Antibody Fv substitutions against a Leuconostoc helix-turn-helix domain protein

Target, a helix-turn-helix domain protein from Leuconostoc (possibly a single domain of it): MVTQLLAKLDEIIRFVHKSQLPEVMDKTELAQFLGVGINSVNNYIYSDGFPYIEQPNMKDGYPKKAVQEWIDKNTKFYGR

Starting Fv, with the heavy chain (HC) and light chain (LC) each numbered sequentially: VH: EVTLKESGPALVKPTQTLTLTCTFSGFSLDIPYISVGWIRQPPGKALEWLANINAKDTKLYNPSLKNRLTISKDTSKNQVVLTMTNMDPVDTATYYCARKESKKIDVWGQGTMVTVSS VL: DIQMTQSPSSLSASVGDRVTITCLASEDVLLSLAWYQQKPGKAPKLLIYAADRLESGVPSRFSGSGSGTDYTLTISSLQPEDFATYYCQQGLMTPWTFGGGTKVEIK

Backbone model:
């Protein structure tokens, strides 16, 4: 009973954290979105055609929707 | 081979406007993650970023110089132009044109020395 | 603005020495750090990007390390062609800023 409740609370906490990411993410938020560390997120950022927004006197922004579209476009499948 | 070459006057009088042209080859400014910009270096001193422009005409300026700088491009001529108003002797420097690919400033021109004096 | 402080400002070394140059950022730059080499009368040349990634064509004796605010360029065995000035640069946010440089001179 208590163990099942703790597992459910963890699921809710994870869901709330994902839904709180802004529509335009910074580098730290992008790493969280992708589930990788900062060093590994550079593999994405330095990839050809990875989406970003440059703005005057601001950090680069990574639009959540555009990043997901990039992932979808670059998804490959094993087999056949 | 990617190259960039700066051109413009070597001597400018105080208060005049400096216009520098960067002519590049080996790439086109038509890819969203490529930009071209300007960095200067006073004699014996550190590098200072000035401005960048990309394929989408997004312009970024060093805020300390924003009121004095204008960057533009002519993609048909593979050129980027920097204009800097109200020149002063402290602006004496070597001015470099450089390409930024993604987040790397990977190719630099040879630089052009601009001296500002009466 | 993110300020980049390099140390030392100059050093003297012999061929074959291990040389270490440090770069301190005024705030976390999240591994958005590059190292450049500049010889007199020449443009800077990119050595390291993303803190520890070697640019194509750069000798493997150059390496970068660090995280957060503290970054290091190491030359494992100094060669005659490595006597130059070295600059770090943060690329996290504009204005993109450079360190003051470290001049590496022959002893």
């Amino acid at each position: 009973m208590v163990t099942q409740l703790l597992a459910k609370l963890d699921e809710i906490i994870r869901f709330v954290h994902k839904s709180q990411l802004p529509e335009v993410m910074d580098k730290t938020e992008l790493a969280q979105f992708l589930g990788v560390g900062i060093n590994s997120v550079n593999n994405y950022i330095y990839s050809d055609g990875f989406p970003y927004i440059e703005q005057p006197n601001m950090k680069d922004g990574y639009p959540k929707k555009a990043v997901q579209e990039w992932i979808d476009k670059n998804t490959k499948f094993y087999g056949r | 081979e990617v190259t960039l070459k700066e051109s413009g006057p070597a001597l400018v009088k105080p208060t005049q406007t400096l216009t520098l042209t960067c002519t590049f080859s080996g790439f086109s400014l038509d890819i969203p993650y490529i930009s071209v910009g300007w960095i200067r270096q006073p004699p014996g001193k550190a590098l200072e970023w000035l401005a960048n422009i990309n394929a989408k005409d997004t312009k970024l300026y060093n805020p300390s110089l924003k009121n004095r700088l204008t960057i533009s491009k002519d993609t048909s001529k593979n050129q980027v132009v920097l204009t800097m108003t109200n020149m002063d002797p402290v602006d004496t420097a070597t001015y470099y044109c450089a390409r930024k690919e993604s987040k790397k400033i990977d190719v630099w021109g040879q630089g052009t020395m601009v001296t500002v004096s009466s | 603005d993110i300020q980049m402080t390099q140390s030392p400002s100059s050093l003297s070394a012999s061929v074959g020495d291990r040389v270490t140059i440090t770069c301190l950022a005024s705030e976390d730059v999240l591994l958005s750090l590059a190292w450049y080499q500049q010889k007199p009368g020449k443009a800077p040349k990119l050595l390291i990007y993303a803190a520890d990634r070697l640019e194509s064509g750069v000798p493997s004796r150059f390496s970068g390390s660090g995280s957060g605010t503290d970054y290091t360029l190491t030359i494992s065995s100094l060669q005659p062609e490595d006597f130059a000035t070295y600059y770090c640069q943060q690329g996290l946010m504009t204005p993109w800023t450079f360190g003051g440089g470290t001049k590496v001179e022959i002893k």

All structures and effects on binding are computed, not measured, and may be mistaken.

1. LC S32D, in CDR-L1, has essentially no predicted effect on binding. The serine hydrogen-bonds to target K27, whereas the aspartate lies against that lysine, forms a salt bridge with it and hydrogen-bonds to target Y46. The cost of stripping water from a carboxylate may offset these gains. The starting sequence remains the working design.

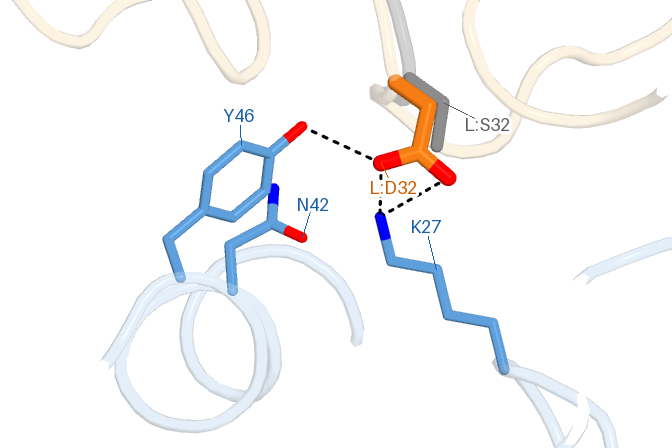
LC S32D with target K27, N42 and Y46; close-ups show the old side chain in gray, the new one in orange and target residues in blue. These views use one predicted model apiece and draw its polar contacts as dashes; a bond that most other predictions lack is treated as absent in the text.

2. HC E101R, in CDR-H3, is expected to help greatly. The glutamate holds a negative charge close to target D48, while the arginine forms a salt bridge with the same residue. Turning a repulsion into an attraction is the likely source of the gain, and the substitution enters the working design.

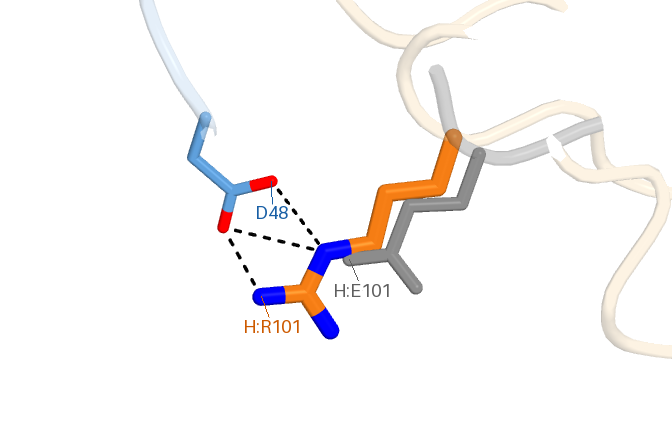
HC E101R with target D48.

3. For HC K103W in CDR-H3 together with LC L30I in CDR-L1, the predicted effect is strongly negative. HC K103 rests against target I45 and Y46 and pairs its charge with target D60. LC L30 contacts target K27 and I38, with a backbone hydrogen bond to the former. The variant cannot be placed reliably on the target, so its contacts are unknown. Tryptophan could not keep the salt bridge, which is a plausible cause, but the branched isoleucine may share the blame. Neither is kept.

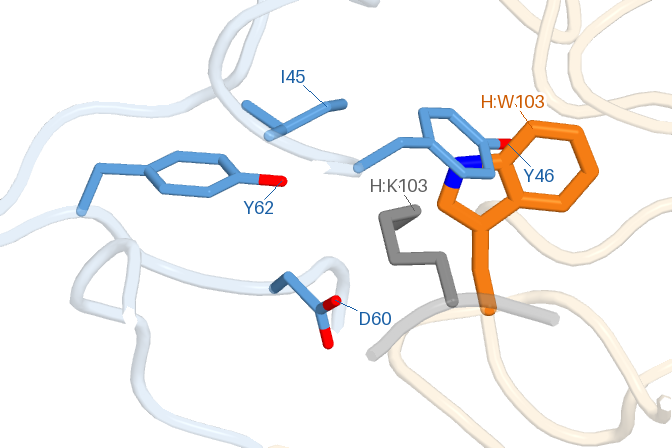
HC K103W, overlaid on the working design's pose, with target I45, Y46, D60 and Y62.

4. LC L92F, in CDR-L3, leaves predicted binding about where it was. Leucine and phenylalanine both lie against target K59, and the ring finds no additional partner. Either nonpolar side chain seems adequate beside the lysine's hydrocarbon stem. The working design keeps leucine.

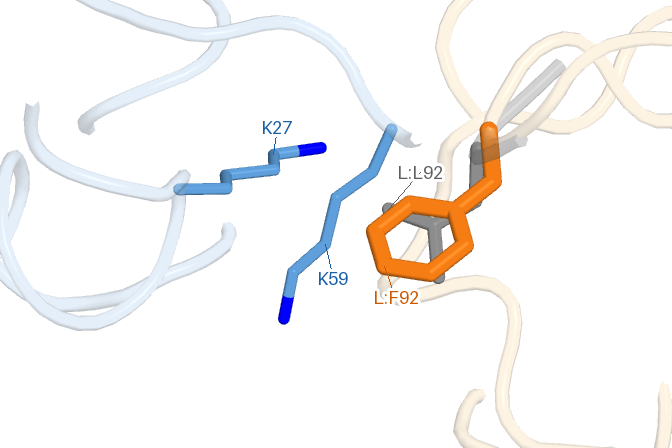
LC L92F with target K27 and K59.

5. HC K100Y, in CDR-H3, is expected to hurt badly. The lysine forms a salt bridge with E54 in a target loop, and no dependable binding arrangement emerges for the tyrosine variant. Loss of the charge pair is a reasonable explanation, although the bulk of the ring could also matter. The lysine stays.

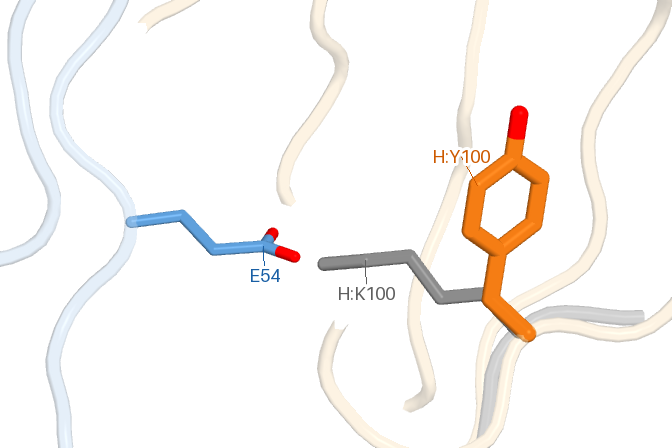
HC K100Y with target E54.

6. Combining LC A50S and LC R53T in CDR-L2 has a large negative predicted effect. The serine preserves the alanine's packing against target N42 and Y46 and adds a hydrogen bond to that asparagine. The arginine hydrogen-bonds to target N39, at both backbone and side chain, and to target N43, whereas the shorter threonine makes no lasting contact. Elsewhere, HC K103 loses its salt bridge with target D60. The lost polar contacts probably outweigh the new one, though the two substitutions are not separated here. Both are dropped.

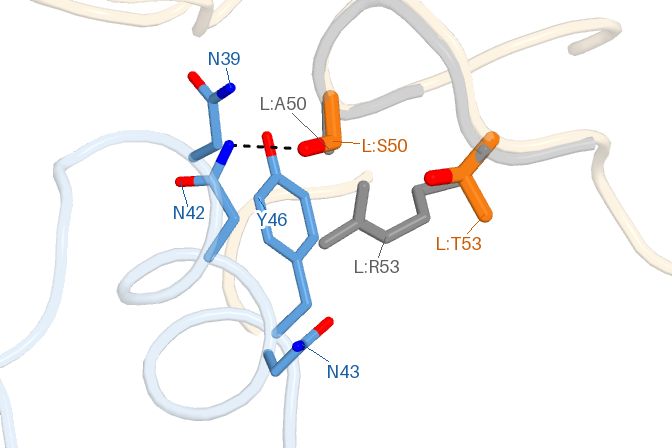
LC A50S and LC R53T with target N39, N42, N43 and Y46.

7. The predicted effect of HC S102H, in CDR-H3, is negative. The serine only grazes target I45 through D48 and Y52. The histidine presses against target S47 through F50 and Y52, and hydrogen-bonds to the backbone of target S47 and G49. These richer contacts do not explain the result; perhaps fitting a ring against this loop carries a cost in strain or desolvation. The working design retains serine.

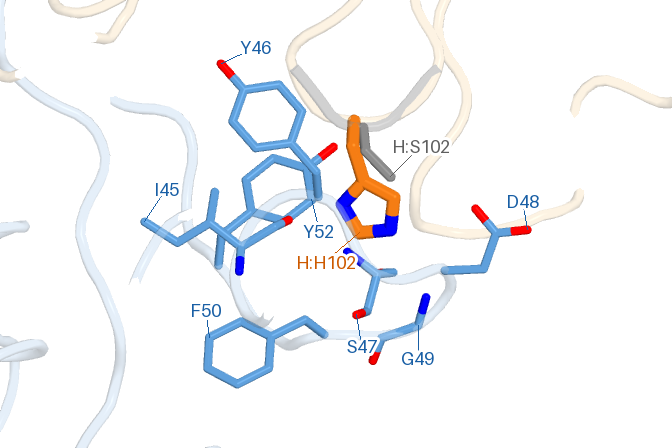
HC S102H with target I45 through F50 and Y52.

8. LC S32D in CDR-L1, paired with LC G91S in CDR-L3, is expected to help. The aspartate again replaces a hydrogen bond to target K27 with packing and a salt bridge, and it hydrogen-bonds to target Y46. LC S91 bonds to that tyrosine too, where the glycine had no stable contact. Since LC S32D alone is neutral in design 1, the gain plausibly comes from the new serine or from the pair acting together. However, design 1 lacks HC R101, and LC G91S is not tested alone. Both substitutions join the working design.

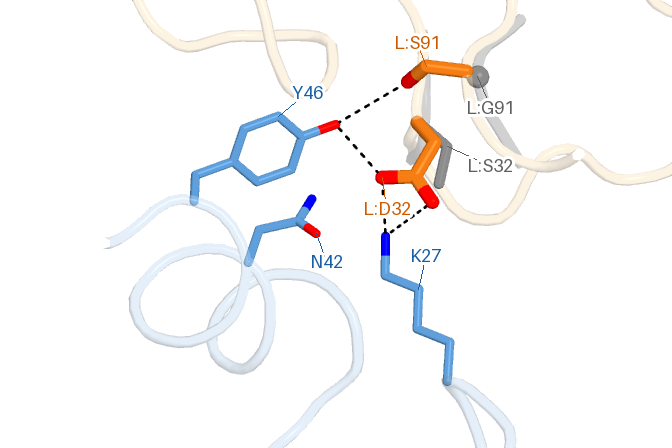
LC S32D and LC G91S with target K27, N42 and Y46.

9. HC I105L, in CDR-H3, is expected to make little difference. Neither isomer holds a contact with the target. HC L60 loses its packing against target Q55, as does HC P63 against target N57, which suggests that these particular contacts contribute little. The working design is unchanged.

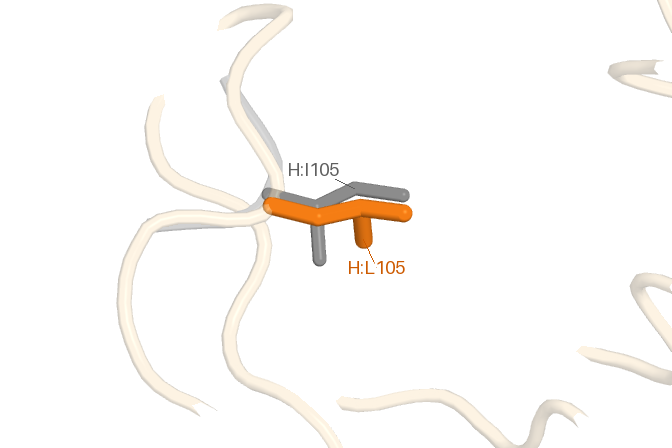
HC I105L, with no target residue near enough to be drawn.

10. LC R53Q, in CDR-L2, is expected to hurt. Glutamine sustains none of the arginine's hydrogen bonds to target N39 and N43, and neighboring LC D52 also loses its hydrogen bond to target N39. Polarity alone thus appears insufficient: these helical asparagines seem to need the reach and hydrogen-bond donors of arginine. This reading also fits the threonine in design 6, and the arginine is retained.

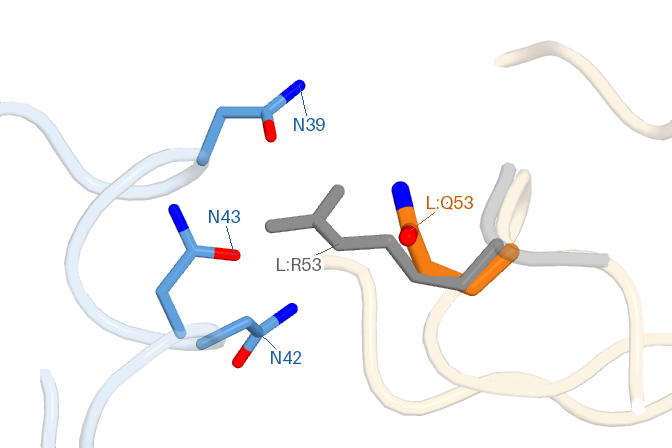
LC R53Q with target N39, N42 and N43.

11. With LC A50Y in CDR-L2 and LC T94S in CDR-L3, the predicted effect is strongly negative. The serine keeps the threonine's hydrogen bond to the backbone of target N57. The tyrosine still contacts target N42 and Y46, but extends to target N39 and bonds to its backbone, while LC D52 and LC R53 lose their bonds to that residue. LC D32 gains a hydrogen bond to target N42, and HC K103 comes near the like charge of target K27. Crowding by the tyrosine is the likelier cause, though it is not isolated. Neither substitution is carried forward.

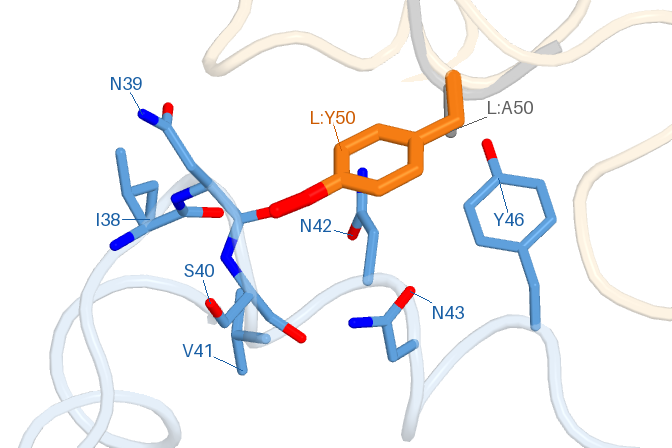
LC A50Y with target I38 through N43 and Y46.

12. LC D32G in CDR-L1 plus LC Y49G in the framework is expected to hurt considerably. The aspartate's salt bridge with target K27 and hydrogen bond to target Y46 give way to glancing contact, and the packing of LC Y49 against target Y46 disappears. Both substitutions withdraw support from the same target tyrosine, and glycine may also loosen the local backbone. Their separate shares are unknown, and the working design keeps both side chains.

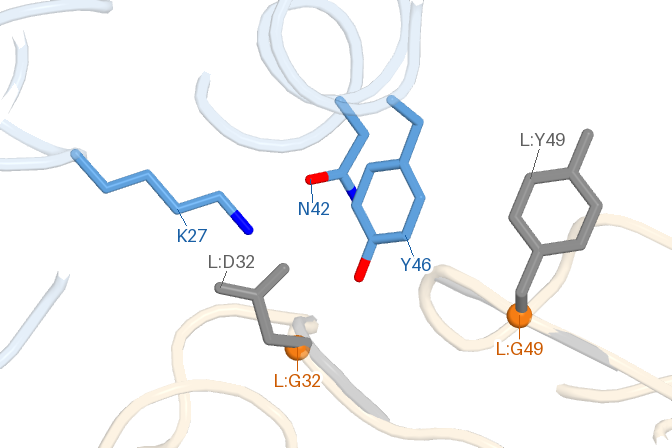
LC D32G and LC Y49G with target K27, N42 and Y46.

13. Together, HC R101Q in CDR-H3 and LC L31Y in CDR-L1 have a roughly neutral predicted effect. Glutamine replaces the salt bridge to target D48 with a hydrogen bond, and tyrosine covers target I38 and N39 as leucine does. Packing is lost between HC P63 and target N57 and between LC D32 and target K27. Much of the gain in design 2 may therefore come from removing the glutamate's repulsion, unless the tyrosine is masking a loss here. The pair is not adopted.

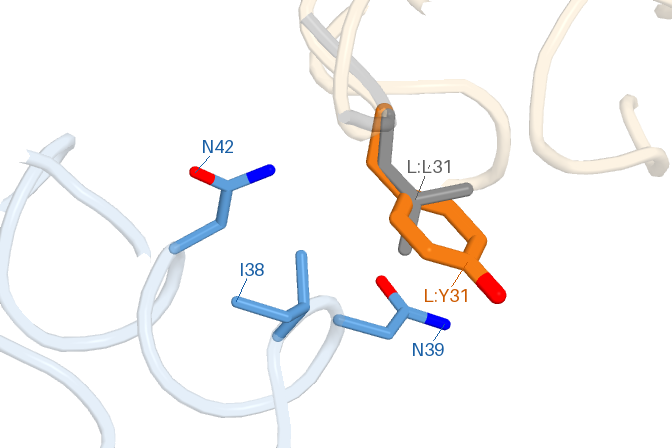
LC L31Y with target I38, N39 and N42.

14. For LC W96T, in CDR-L3, the predicted effect is positive. The tryptophan only brushes target E54 and the threonine has no persistent target contact, so the benefit appears indirect. HC S102 gains a backbone hydrogen bond to target Y52, and the backbones of LC L92 and target D60 bond to each other. LC T94 gains packing against target Q55 while losing its side-chain bond to the backbone of target N57. Removing the bulky ring may let both CDR3 loops settle against the target. The working design takes the threonine.

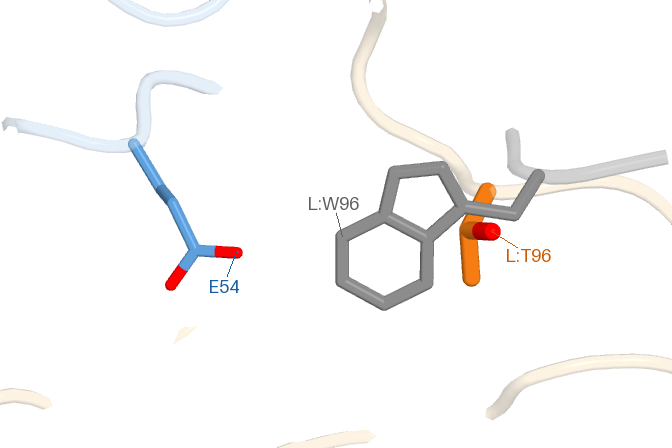
LC W96T with target E54.

15. HC S102Y in CDR-H3 with LC D32F in CDR-L1 is expected to hurt severely. The tyrosine trades the backbone bond to target Y52 for packing against target S47 and D48 and hydrogen bonds to the latter. The phenylalanine touches target K27 and I45 but cannot supply the salt bridge or the hydrogen bond to target Y46. LC L92 loses its backbone bond to target D60, and packing lapses between HC P63 and target N57 and between LC M93 and target K59. Either ring could be disturbing the fit, and neither is kept.

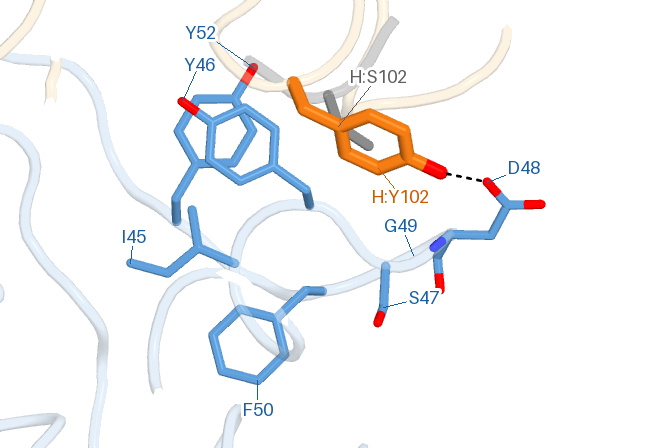
HC S102Y with target I45 through F50 and Y52.

16. LC L30Y, in CDR-L1, is expected neither to help nor to hurt. The backbone hydrogen bond to target K27 and the contact with target I38 persist, while other packing shifts from target K27 to T28. LC S91 regains its hydrogen bond to target Y46, which the working design lacks at this stage. The position appears to tolerate a larger side chain without profiting from it, and leucine stays.

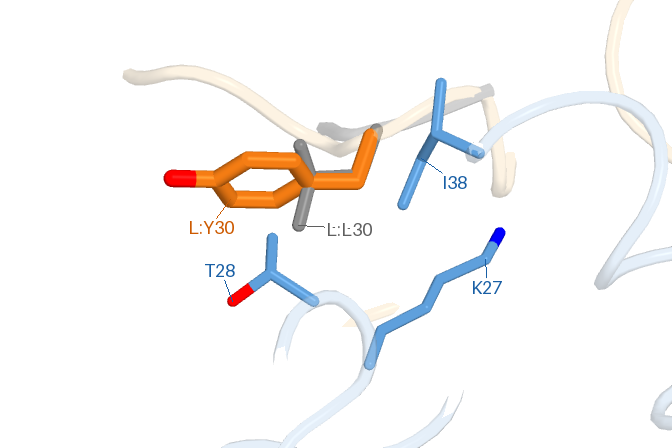
LC L30Y with target K27, T28 and I38.

Design 14 is the best overall, carrying HC E101R, LC S32D, LC G91S and LC W96T. Its predicted binding is far better than that of the starting Fv, and its interface is modelled with confidence.

Its sequence is: VH: EVTLKESGPALVKPTQTLTLTCTFSGFSLDIPYISVGWIRQPPGKALEWLANINAKDTKLYNPSLKNRLTISKDTSKNQVVLTMTNMDPVDTATYYCARKRSKKIDVWGQGTMVTVSS VL: DIQMTQSPSSLSASVGDRVTITCLASEDVLLDLAWYQQKPGKAPKLLIYAADRLESGVPSRFSGSGSGTDYTLTISSLQPEDFATYYCQQSLMTPTTFGGGTKVEIK

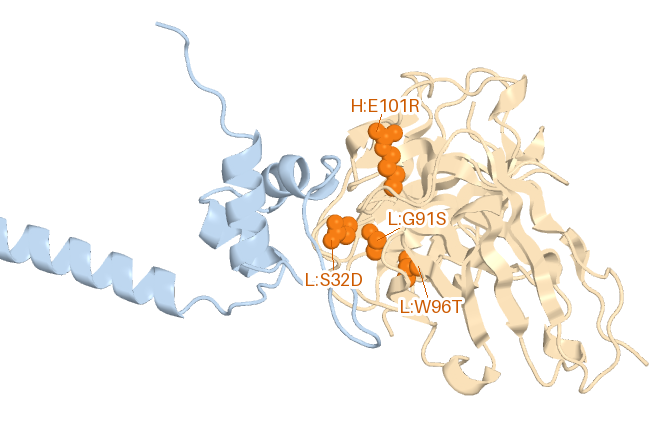
The whole final complex, with the target in pale blue, the binder in pale orange and side chains that differ from the start as orange spheres.

The predictions favor a positively charged CDR-H3 facing the target's acidic loop residues, with HC K100 at target E54, HC R101 at target D48 and HC K103 at target D60. A neutral hydrogen-bond donor may suffice at HC 101, but glutamate is disfavored there, as are the designs that replace either lysine with an aromatic residue. HC 102 appears best kept small, even though rings make more contact.

Along the target's helices, the predictions favor LC R53 for target N39 and N43, with a small residue such as alanine at LC 50. Target Y46 is surrounded by LC Y49, LC A50, HC K103 and HC K104, and LC D32 bonds to both it and target K27. That aspartate is favored in combination with LC S91, although the serine's own hydrogen bond comes and goes. LC 30 and LC 31 cover target I38 and seem to accept leucine or tyrosine.

Against the target loop from E54 to D60, HC L60 and LC residues 92 to 94 supply packing, with backbone hydrogen bonds from the light chain, and the modelled fit improves with threonine in place of tryptophan at LC 96. Overall, the predictions favor matched charges and room for the loops to settle. They argue against bulk at LC 50 or HC 102, a shorter side chain at LC 53, and removal of the side chains around target K27 and Y46.